# Design review: a minibinder against a Bacteroidota AsnC family transcriptional regulator

Target, the AsnC family regulator (possibly one domain of it): MVNFPTTNNKAVQVIKPLDDIDRRILSLLQKDAEMTDKEIGDKLSRSITAIRSRIKRLKEEGYIHRYTVLLDPAKIGRGLLAYTQITLSKHSQKGLTDFQQQVVLLPEVTECYHMNGTYDFLLRIAIRDMEEYNKVLMAKLSRLKNVRTMHTFFVMSELKYETAFELS

Starting binder, 64 residues: RDESIARLREAAKTFTDPEDKEFLEGAIRILEDTQDDEFDVYVYAAKVDGKLALSILFERKEAN

The predicted pose of the binder on its target:
């Protein structure tokens, strides 16, 4: 079966757009994922069954990516936050891919972005202190032979960290 | 260089927050520990609203 002239023979997958109730459910869950189906239903004047069915669909369709918890970095000994700009020596596809595969394995690196601009990658790093930065992270990053520069900026204060999207 | 380290140590005395002073001392130790490495190391420090703003640049030395 051919679904599109330009695609392989996969069936057309129709993703339902979010409606007003879906958006309200997602807004509540982003602020408090421990809310029960009943609590959400009470707030939205909907039955538990209707809420449960919608959440199941939102998970199946990938709108709800995953559930997790946010930790206080300082309380777990990772309160030194930094962003490192990386410039590579070689910009071949293999050079970029090799760097990406190695850097994503570093547990101290919590975010890694391939950037369009004056540097190639932006890393978010969470560590205990400057000594750990020097002894552990820089030894690991410096061993990546394609790395030309590493410019680390240390976070002075975290004014806002918000994972919730505003839904209209 | 030793003059850069001395300048950073003098700057450290201008901070009253012990955490900022220790943080800057940590960066100075990085300069001391990375001498003769494959990288040139630069520490940039400034006082912004009474707090330490710090960045560290590692730049791989060019091969001839």
């Amino acid at each position: 079966m051919v679904n599109f002239p330009t695609t392989n023979n996969k069936a057309v997958q129709v993703i339902k757009p979010l409606d007003d109730i879906d958006r309200r459910i997602l807004s509540l869950l982003q602020k408090d994922a421990e809310m029960t189906d009943k609590e959400i239903g009470d707030k939205l004047s909907r039955s538990i069954t209707a809420i449960r069915s919608r959440i199941k669909r939102l998970k199946e369709e990938g709108y709800i990516h995953r559930y997790t918890v946010l930790l206080d970095p300082a309380k777990i000994g990772r309160g030194l936050l930094a962003y490192t700009q990386i410039t590579l020596s070689k910009h071949s596809q293999k050079g970029l891919t090799d760097f990406q595969q190695q850097v994503v394995l570093l547990p101290e690196v919590t975010e890694c972005y391939h950037m369009n601009g004056t540097y190639d990658f932006l890393l978010r790093i969470a560590i205990r202190d400057m000594e750990e930065y020097n002894k552990v992270l820089m030894a690991k990053l410096s061993r990546l032979k394609n790395v030309r520069t590493m410019h680390t900026f240390f976070v002075m204060s975290e004014l806002k960290y918000e994972t919730a999207f505003e839904l209209s | 260089r030793d003059e850069s380290i001395a300048r950073l140590r003098e700057a450290a005395k201008t901070f009253t927050d012990p955490e900022d002073k220790e943080f800057l001392e940590g960066a100075i130790r990085i300069l001391e520990d990375t001498q003769d490495d494959e990288f040139d190391v630069y520490v940039y420090a400034a006082k912004v609203d009474g707090k330490l703003a710090l960045s560290i640049l590692f730049e791989r030395k060019e091969a001839n």

The site combined a target strand, R148 to F154, with a helical surface bearing M130, Y133, N134, M138 and S142. The binder's second strand paired with the target strand through the backbones of L54, I56, F58 and R60. F23 and I30, on the binder's second helix, and F39, on its first strand, lay against the helical surface. Below, residues numbered 80 or higher are the target's, and all others are the binder's.

All structures and effects on binding were computed rather than measured.

## F58Y

Set against the starting design, the F58Y candidate was predicted to bind better. Tyrosine kept this strand residue's packing against target M138 and M150 and its backbone bond to M150, while adding contact with Y133 and a hydrogen bond to N134. The hydroxyl probably suited the polar rim of a hydrophobic patch. This became the current lead.

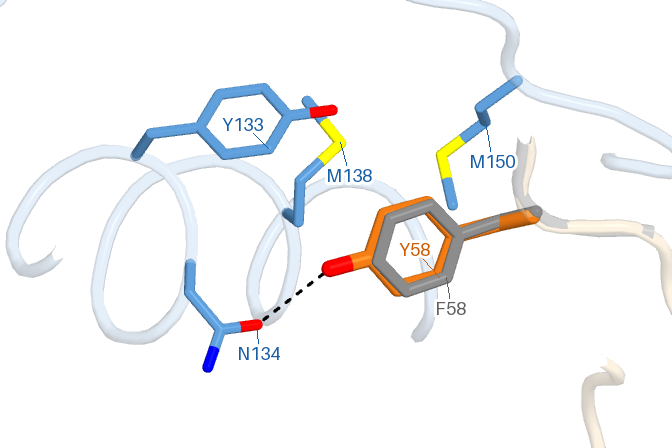
F58Y, with the old side chain gray, the new one orange, and target Y133, N134, M138 and M150 blue. These views use one predicted model apiece and draw its polar contacts as dashes; the text counts only contacts that most of the models share.

## I30K

With I30K, modelled binding appeared greatly diminished. Isoleucine had rested against target M130, Y133 and N134, whereas lysine only grazed N134. Bringing a charge to this largely nonpolar surface may have compounded the lost packing. The mutation was dropped.

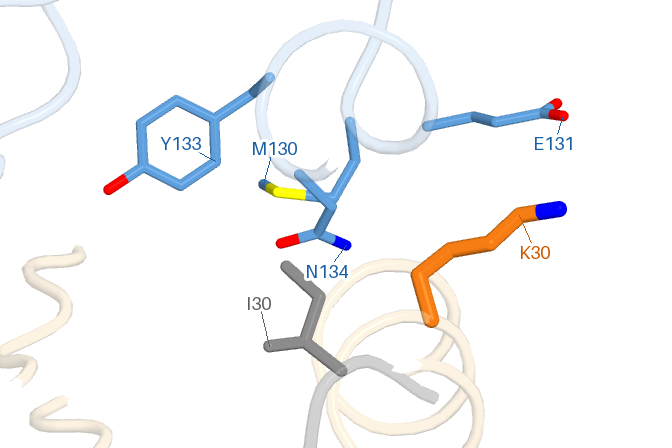
I30K beside target M130, E131, Y133 and N134.

## F23L/I30S

F23L/I30S was expected to leave binding about as it was, and was not adopted. On the binder's second helix, leucine retained target L80, M130 and F154, while serine exchanged isoleucine's packing for a hydrogen bond to N134. A small polar residue seemed tolerable at position 30, although F23L could have masked a cost.

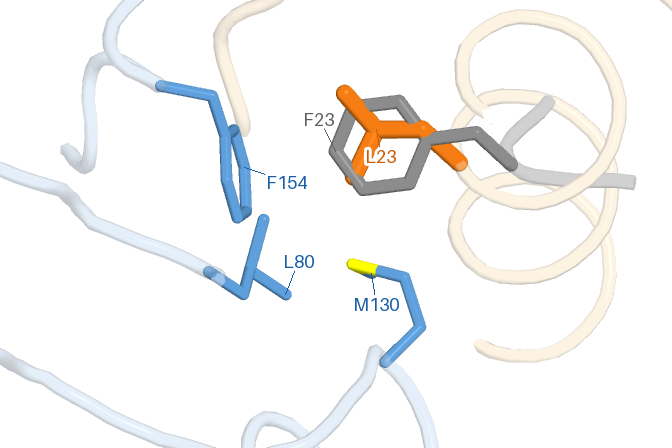
F23L with target L80, M130 and F154.

## L54V/E59Q

Predicted binding under L54V/E59Q was impaired, so the current lead stood. Valine preserved the backbone bond and packing with target F154. Glutamine still touched T149 but could not form glutamate's salt bridge to R148. The missing charge pair was a plausible cause, but neither strand mutation was tested alone.

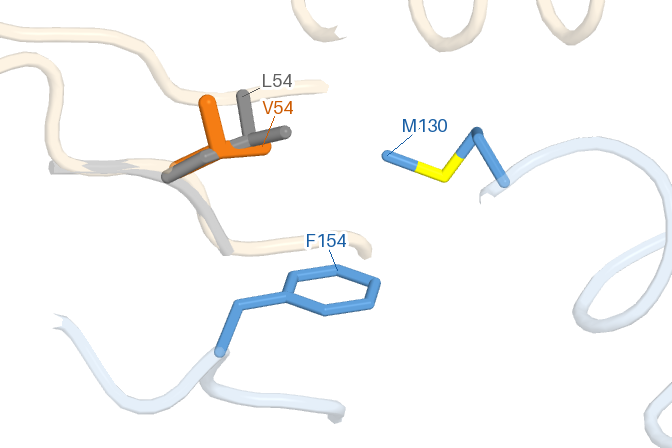
L54V near target M130 and F154.

## I56L

Computed affinity after I56L was reduced. Leucine held the backbone bond to target T152 and contacts with Y133 and F154 but lost M130, and binder I30 lost Y133. Isoleucine branches next to the backbone, which generally favors strands and may have fitted this spot more closely. It was retained.

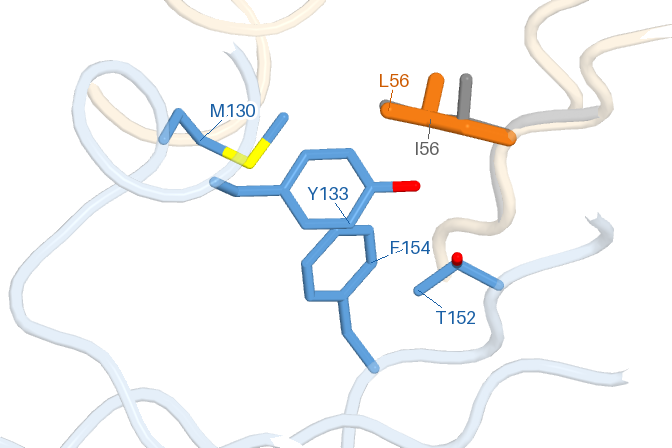
I56L among target M130, Y133, T152 and F154.

## L57T

The next candidate carried L57T. Relative to the current lead, its predicted affinity was lowered, and it was set aside. Threonine replaced leucine's packing against target H151 with a hydrogen bond, while binder S55 lost its own bond to that histidine. The strand apparently gave up a nonpolar contact merely to relocate a polar one.

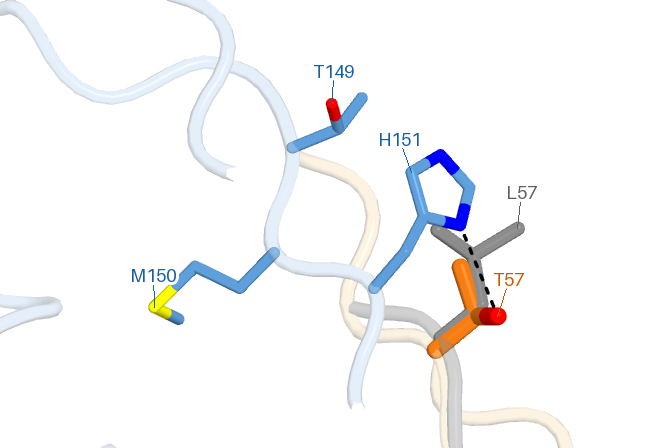
L57T opposite target T149, M150 and H151.

## R60V

Compared with the current lead, R60V was inferior in modelled binding and was discarded. Arginine had reached from the binder's second strand to hydrogen-bond with the target backbone at L144 and V147, while lying along R148. Valine, probably too short for either role, kept only the backbone bond to R148. Binder Y58 also lost its contacts with Y133 and N134.

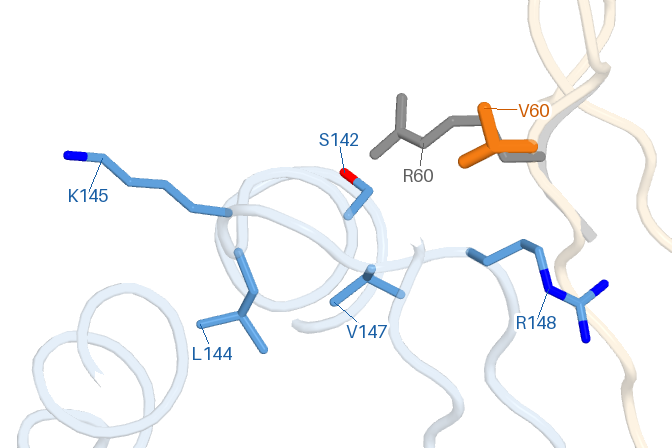
R60V with target S142, L144, K145, V147 and R148.

## L57I/R60G

In the presence of L57I/R60G, predicted binding appeared sharply diminished, and neither mutation was kept. Isoleucine still met target H151, but glycine retained only the backbone bond to R148. Binder S55 lost its bond to H151, and E59 its packing against T149. Glycine may have loosened the strand as well as removing contacts, though L57I could have contributed.

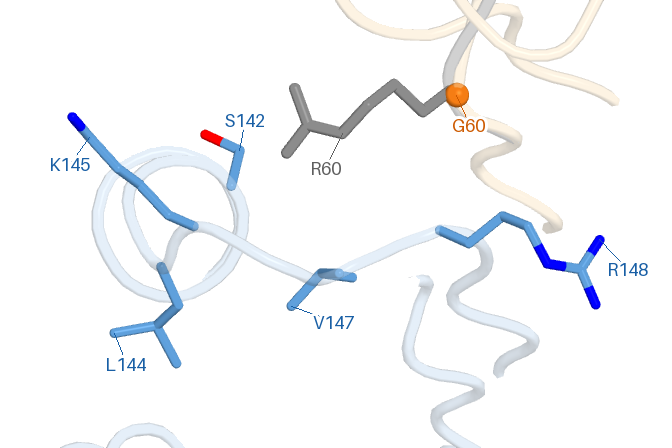
R60G with target S142, L144, K145, V147 and R148.

## Y58T

Y58T was expected to weaken binding. Threonine maintained packing and backbone pairing with target M150 but no longer reached Y133, N134 or M138, and the backbone bond between binder L54 and target F154 disappeared. A large ring seemed necessary to span from the target's strand to its helix, so tyrosine stayed.

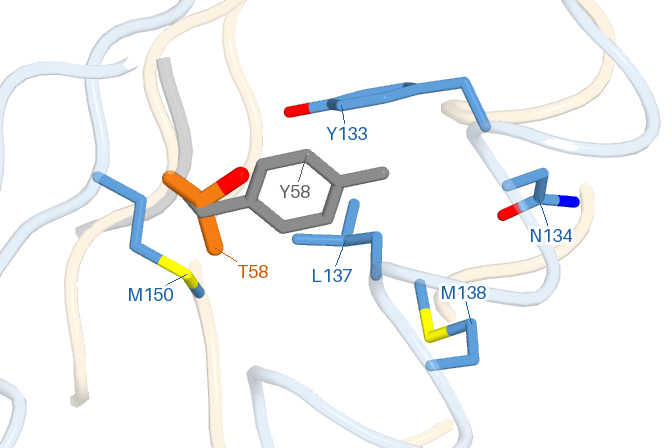
Y58T among target Y133, N134, L137, M138 and M150.

## F23L/L57N

Modelled binding under F23L/L57N was roughly preserved, leaving the current lead in place. L23 touched target L80 and M130 but not F154, and N57 lay against H151 as leucine had. Position 57 could apparently accept a polar residue that maintained this packing, though the two effects were not separated.

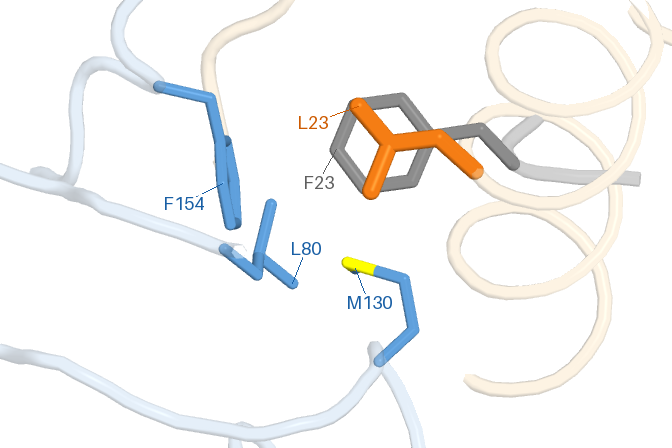
F23L beside target L80, M130 and F154.

## E10A

Predicted affinity after E10A was essentially unchanged. Neither glutamate nor alanine at this position in the binder's first helix made lasting contact with the target, which probably explained the indifference. The mutation was not carried forward.

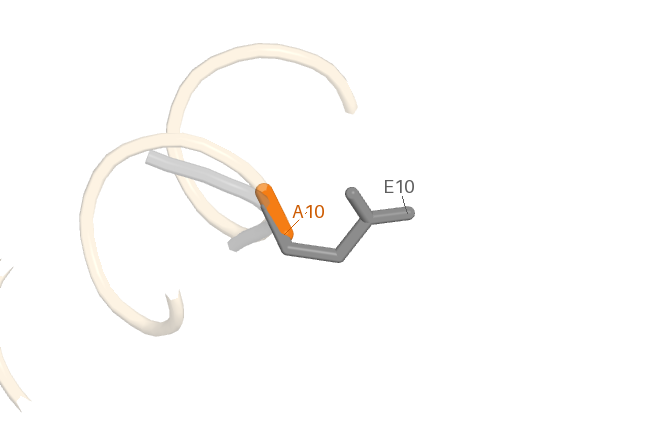
E10A, with no target residue close enough to be drawn.

## D36Y/F39W

This candidate combined D36Y/F39W. Its computed affinity was raised, and it became the current lead. In a binder loop, aspartate had made no stable contact, whereas tyrosine hydrogen-bonded to target N134 and settled against N134, M138 and S142. On the first strand, tryptophan kept S142 and M150 and also reached V147.

Binder D33 gained a bond to N134, while Y58 lost its own and I56 lost contact with Y133. Broader aromatic coverage probably outweighed these losses, but neither mutation could be credited separately.

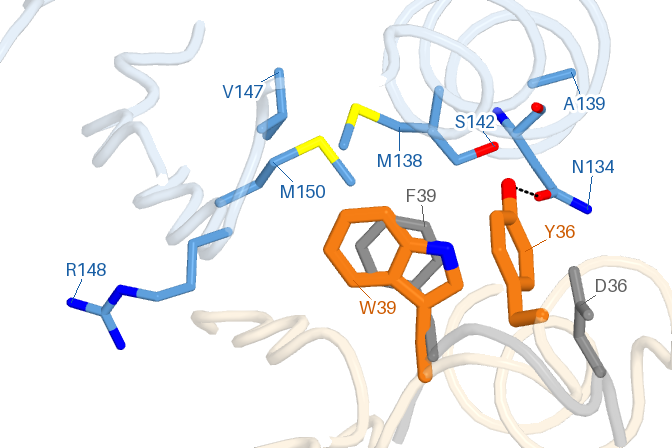
D36Y/F39W with target N134, M138, S142, V147 and M150.

## F23L

Set against the current lead, F23L alone was superior in predicted binding and was carried forward. Leucine stayed against target L80 and M130 but gave up F154, and binder I30 lost M130. These losses did not explain the gain. The result did suggest that F23L might have offset costs in its earlier pairings, though those had a different background.

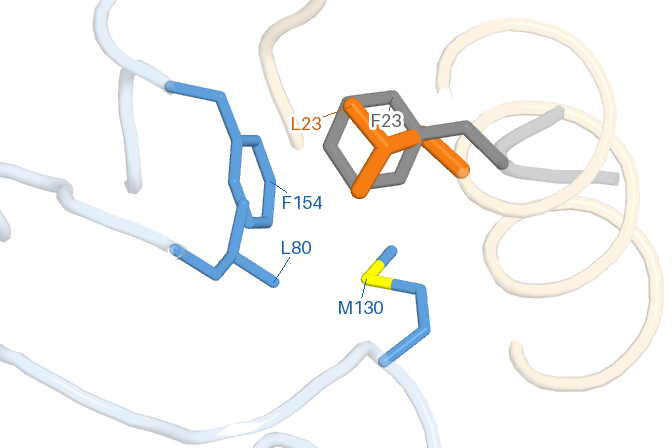
F23L near target L80, M130 and F154.

## Y36W/L57Q

With Y36W/L57Q, modelled binding appeared largely unaffected, and the current lead was retained. Tryptophan kept a hydrogen bond to target N134 and contact with S142, shifting its other packing from N134 to M138 and M150. Glutamine still rested on H151. Gains elsewhere, including a salt bridge from binder D33 to target K135, may have balanced lost packing at V147 and M156.

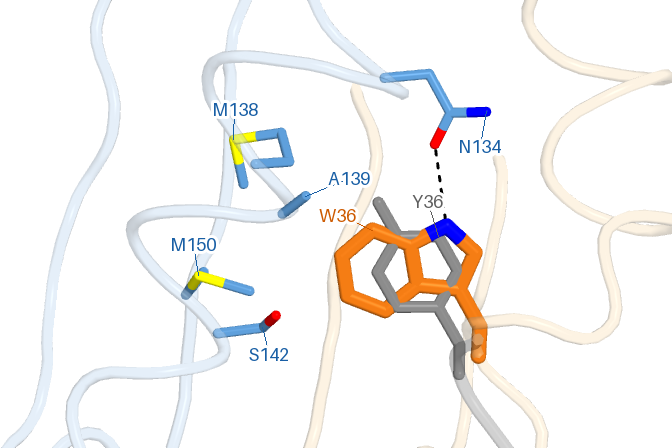
Y36W among target N134, M138, A139, S142 and M150.

## L23Q/V48A

L23Q/V48A was expected to make little difference to binding, and was not adopted. Glutamine covered target L80 and M130 as leucine had, perhaps through its methylene groups. On the binder's first strand, alanine only brushed M156, where valine had packed. Neither position seemed to demand its particular hydrophobic residue in this pairing.

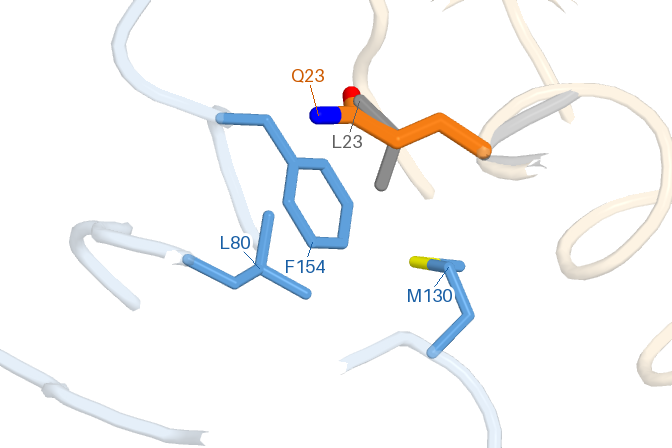
L23Q with target L80, M130 and F154.

## E22A

Predicted binding under E22A was about the same, so glutamate stayed. Both side chains, on the binder's second helix, made only glancing contact with target M130, suggesting that there was little interaction to lose.

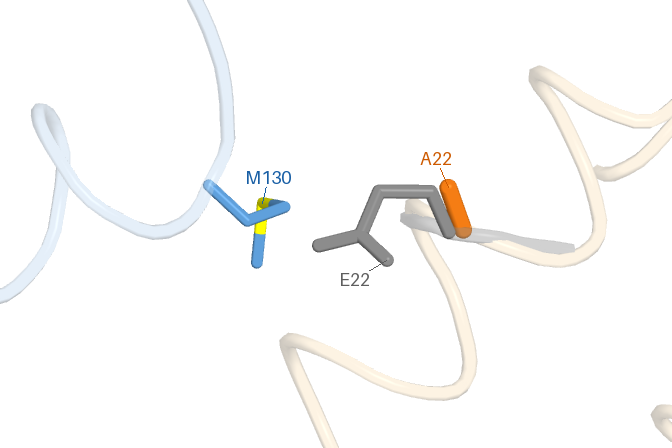
E22A beside target M130.

## I56M

Computed affinity after I56M was reduced, and the mutation was dropped. Methionine kept the backbone bond to target T152 and packing against F154. Binder Y36 gained M138, but D33 and S55 lost their hydrogen bonds to N134 and H151, and V48 lost M156. As with leucine, removing the β-branch may have altered how the strand sat.

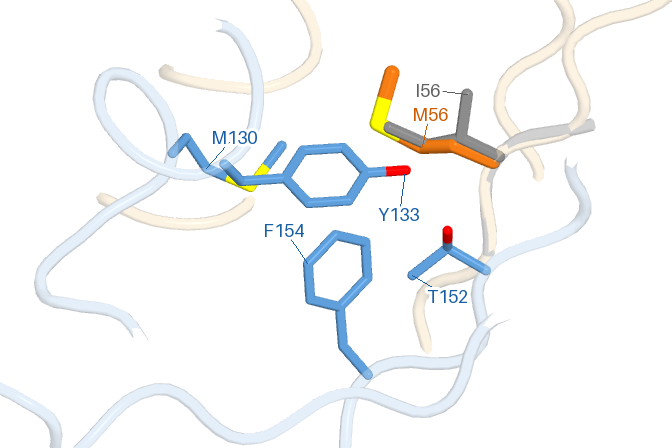
I56M among target M130, Y133, T152 and F154.

## T34P

Another candidate carried T34P. Its predicted affinity was neither clearly raised nor lowered, and the current lead stood. Neither residue at this binder loop position engaged the target consistently, although neighboring Q35 gained a hydrogen bond to target N134. The loop apparently accommodated proline's rigidity without benefit.

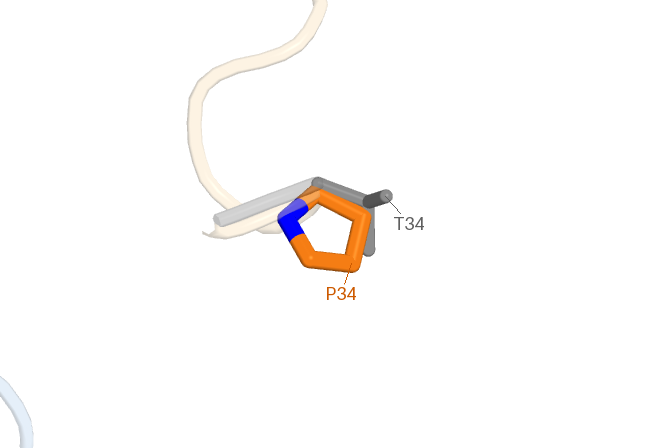
T34P, with no target residue near enough to be shown.

## E22W/R60W

Against the current lead, E22W/R60W was practically indistinguishable in modelled binding and was not kept. W22 scarcely reached target M130. W60 lost arginine's hydrogen bonds to the backbone of S142, L144 and V147 and its contact with K145, but retained both packing and backbone pairing with R148. Valine and glycine had lost that packing, so bulk may have mattered more than charge, though R60W was not tested alone.

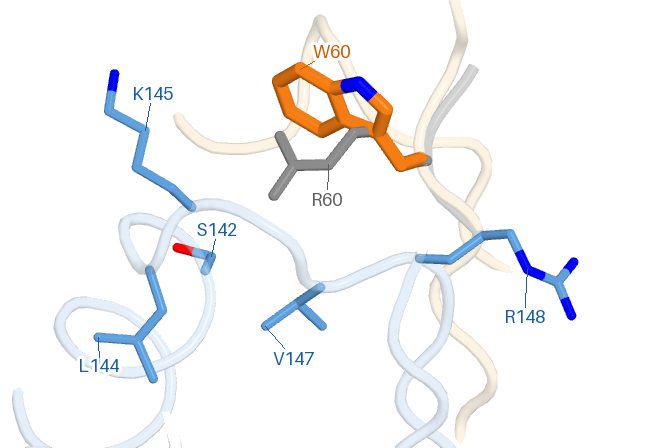
R60W with target S142, L144, K145, V147 and R148.

## F23L/D36Y/F39W/F58Y

The best design carried these four mutations. It was predicted to bind far better than the starting design, and its interface was modelled with confidence.

Final binder: RDESIARLREAAKTFTDPEDKELLEGAIRILEDTQYDEWDVYVYAAKVDGKLALSILYERKEAN

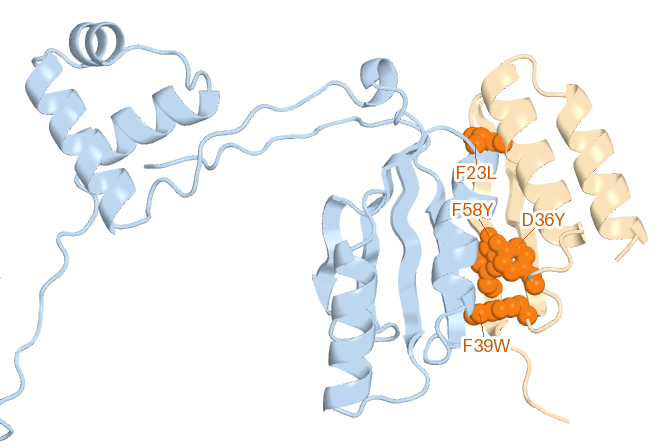
The whole final complex, with the target pale blue, the binder pale orange, and the F23L/D36Y/F39W/F58Y side chains as orange spheres.

The predictions favored a binder strand paired through positions 54, 56, 58 and 60 with target F154, T152, M150 and R148. Position 56 preferred isoleucine to leucine or methionine. Position 58 did best with tyrosine, which in the final design covered M138 and M150 and hydrogen-bonded to Y133. Position 60 appeared to need a side chain large enough to lie along R148, and position 57 one that packed against H151 while sparing the bond from S55.

Over the target's helical surface, the predictions favored aromatics at binder positions 36 and 39 together, leucine over phenylalanine at 23, and an uncharged residue at 30. The mutations tried at 10, 22 and 34 offered no evident gain. The changes to avoid were lysine at 30, threonine at 57, small side chains at 58 or 60, and the L54V/E59Q pair.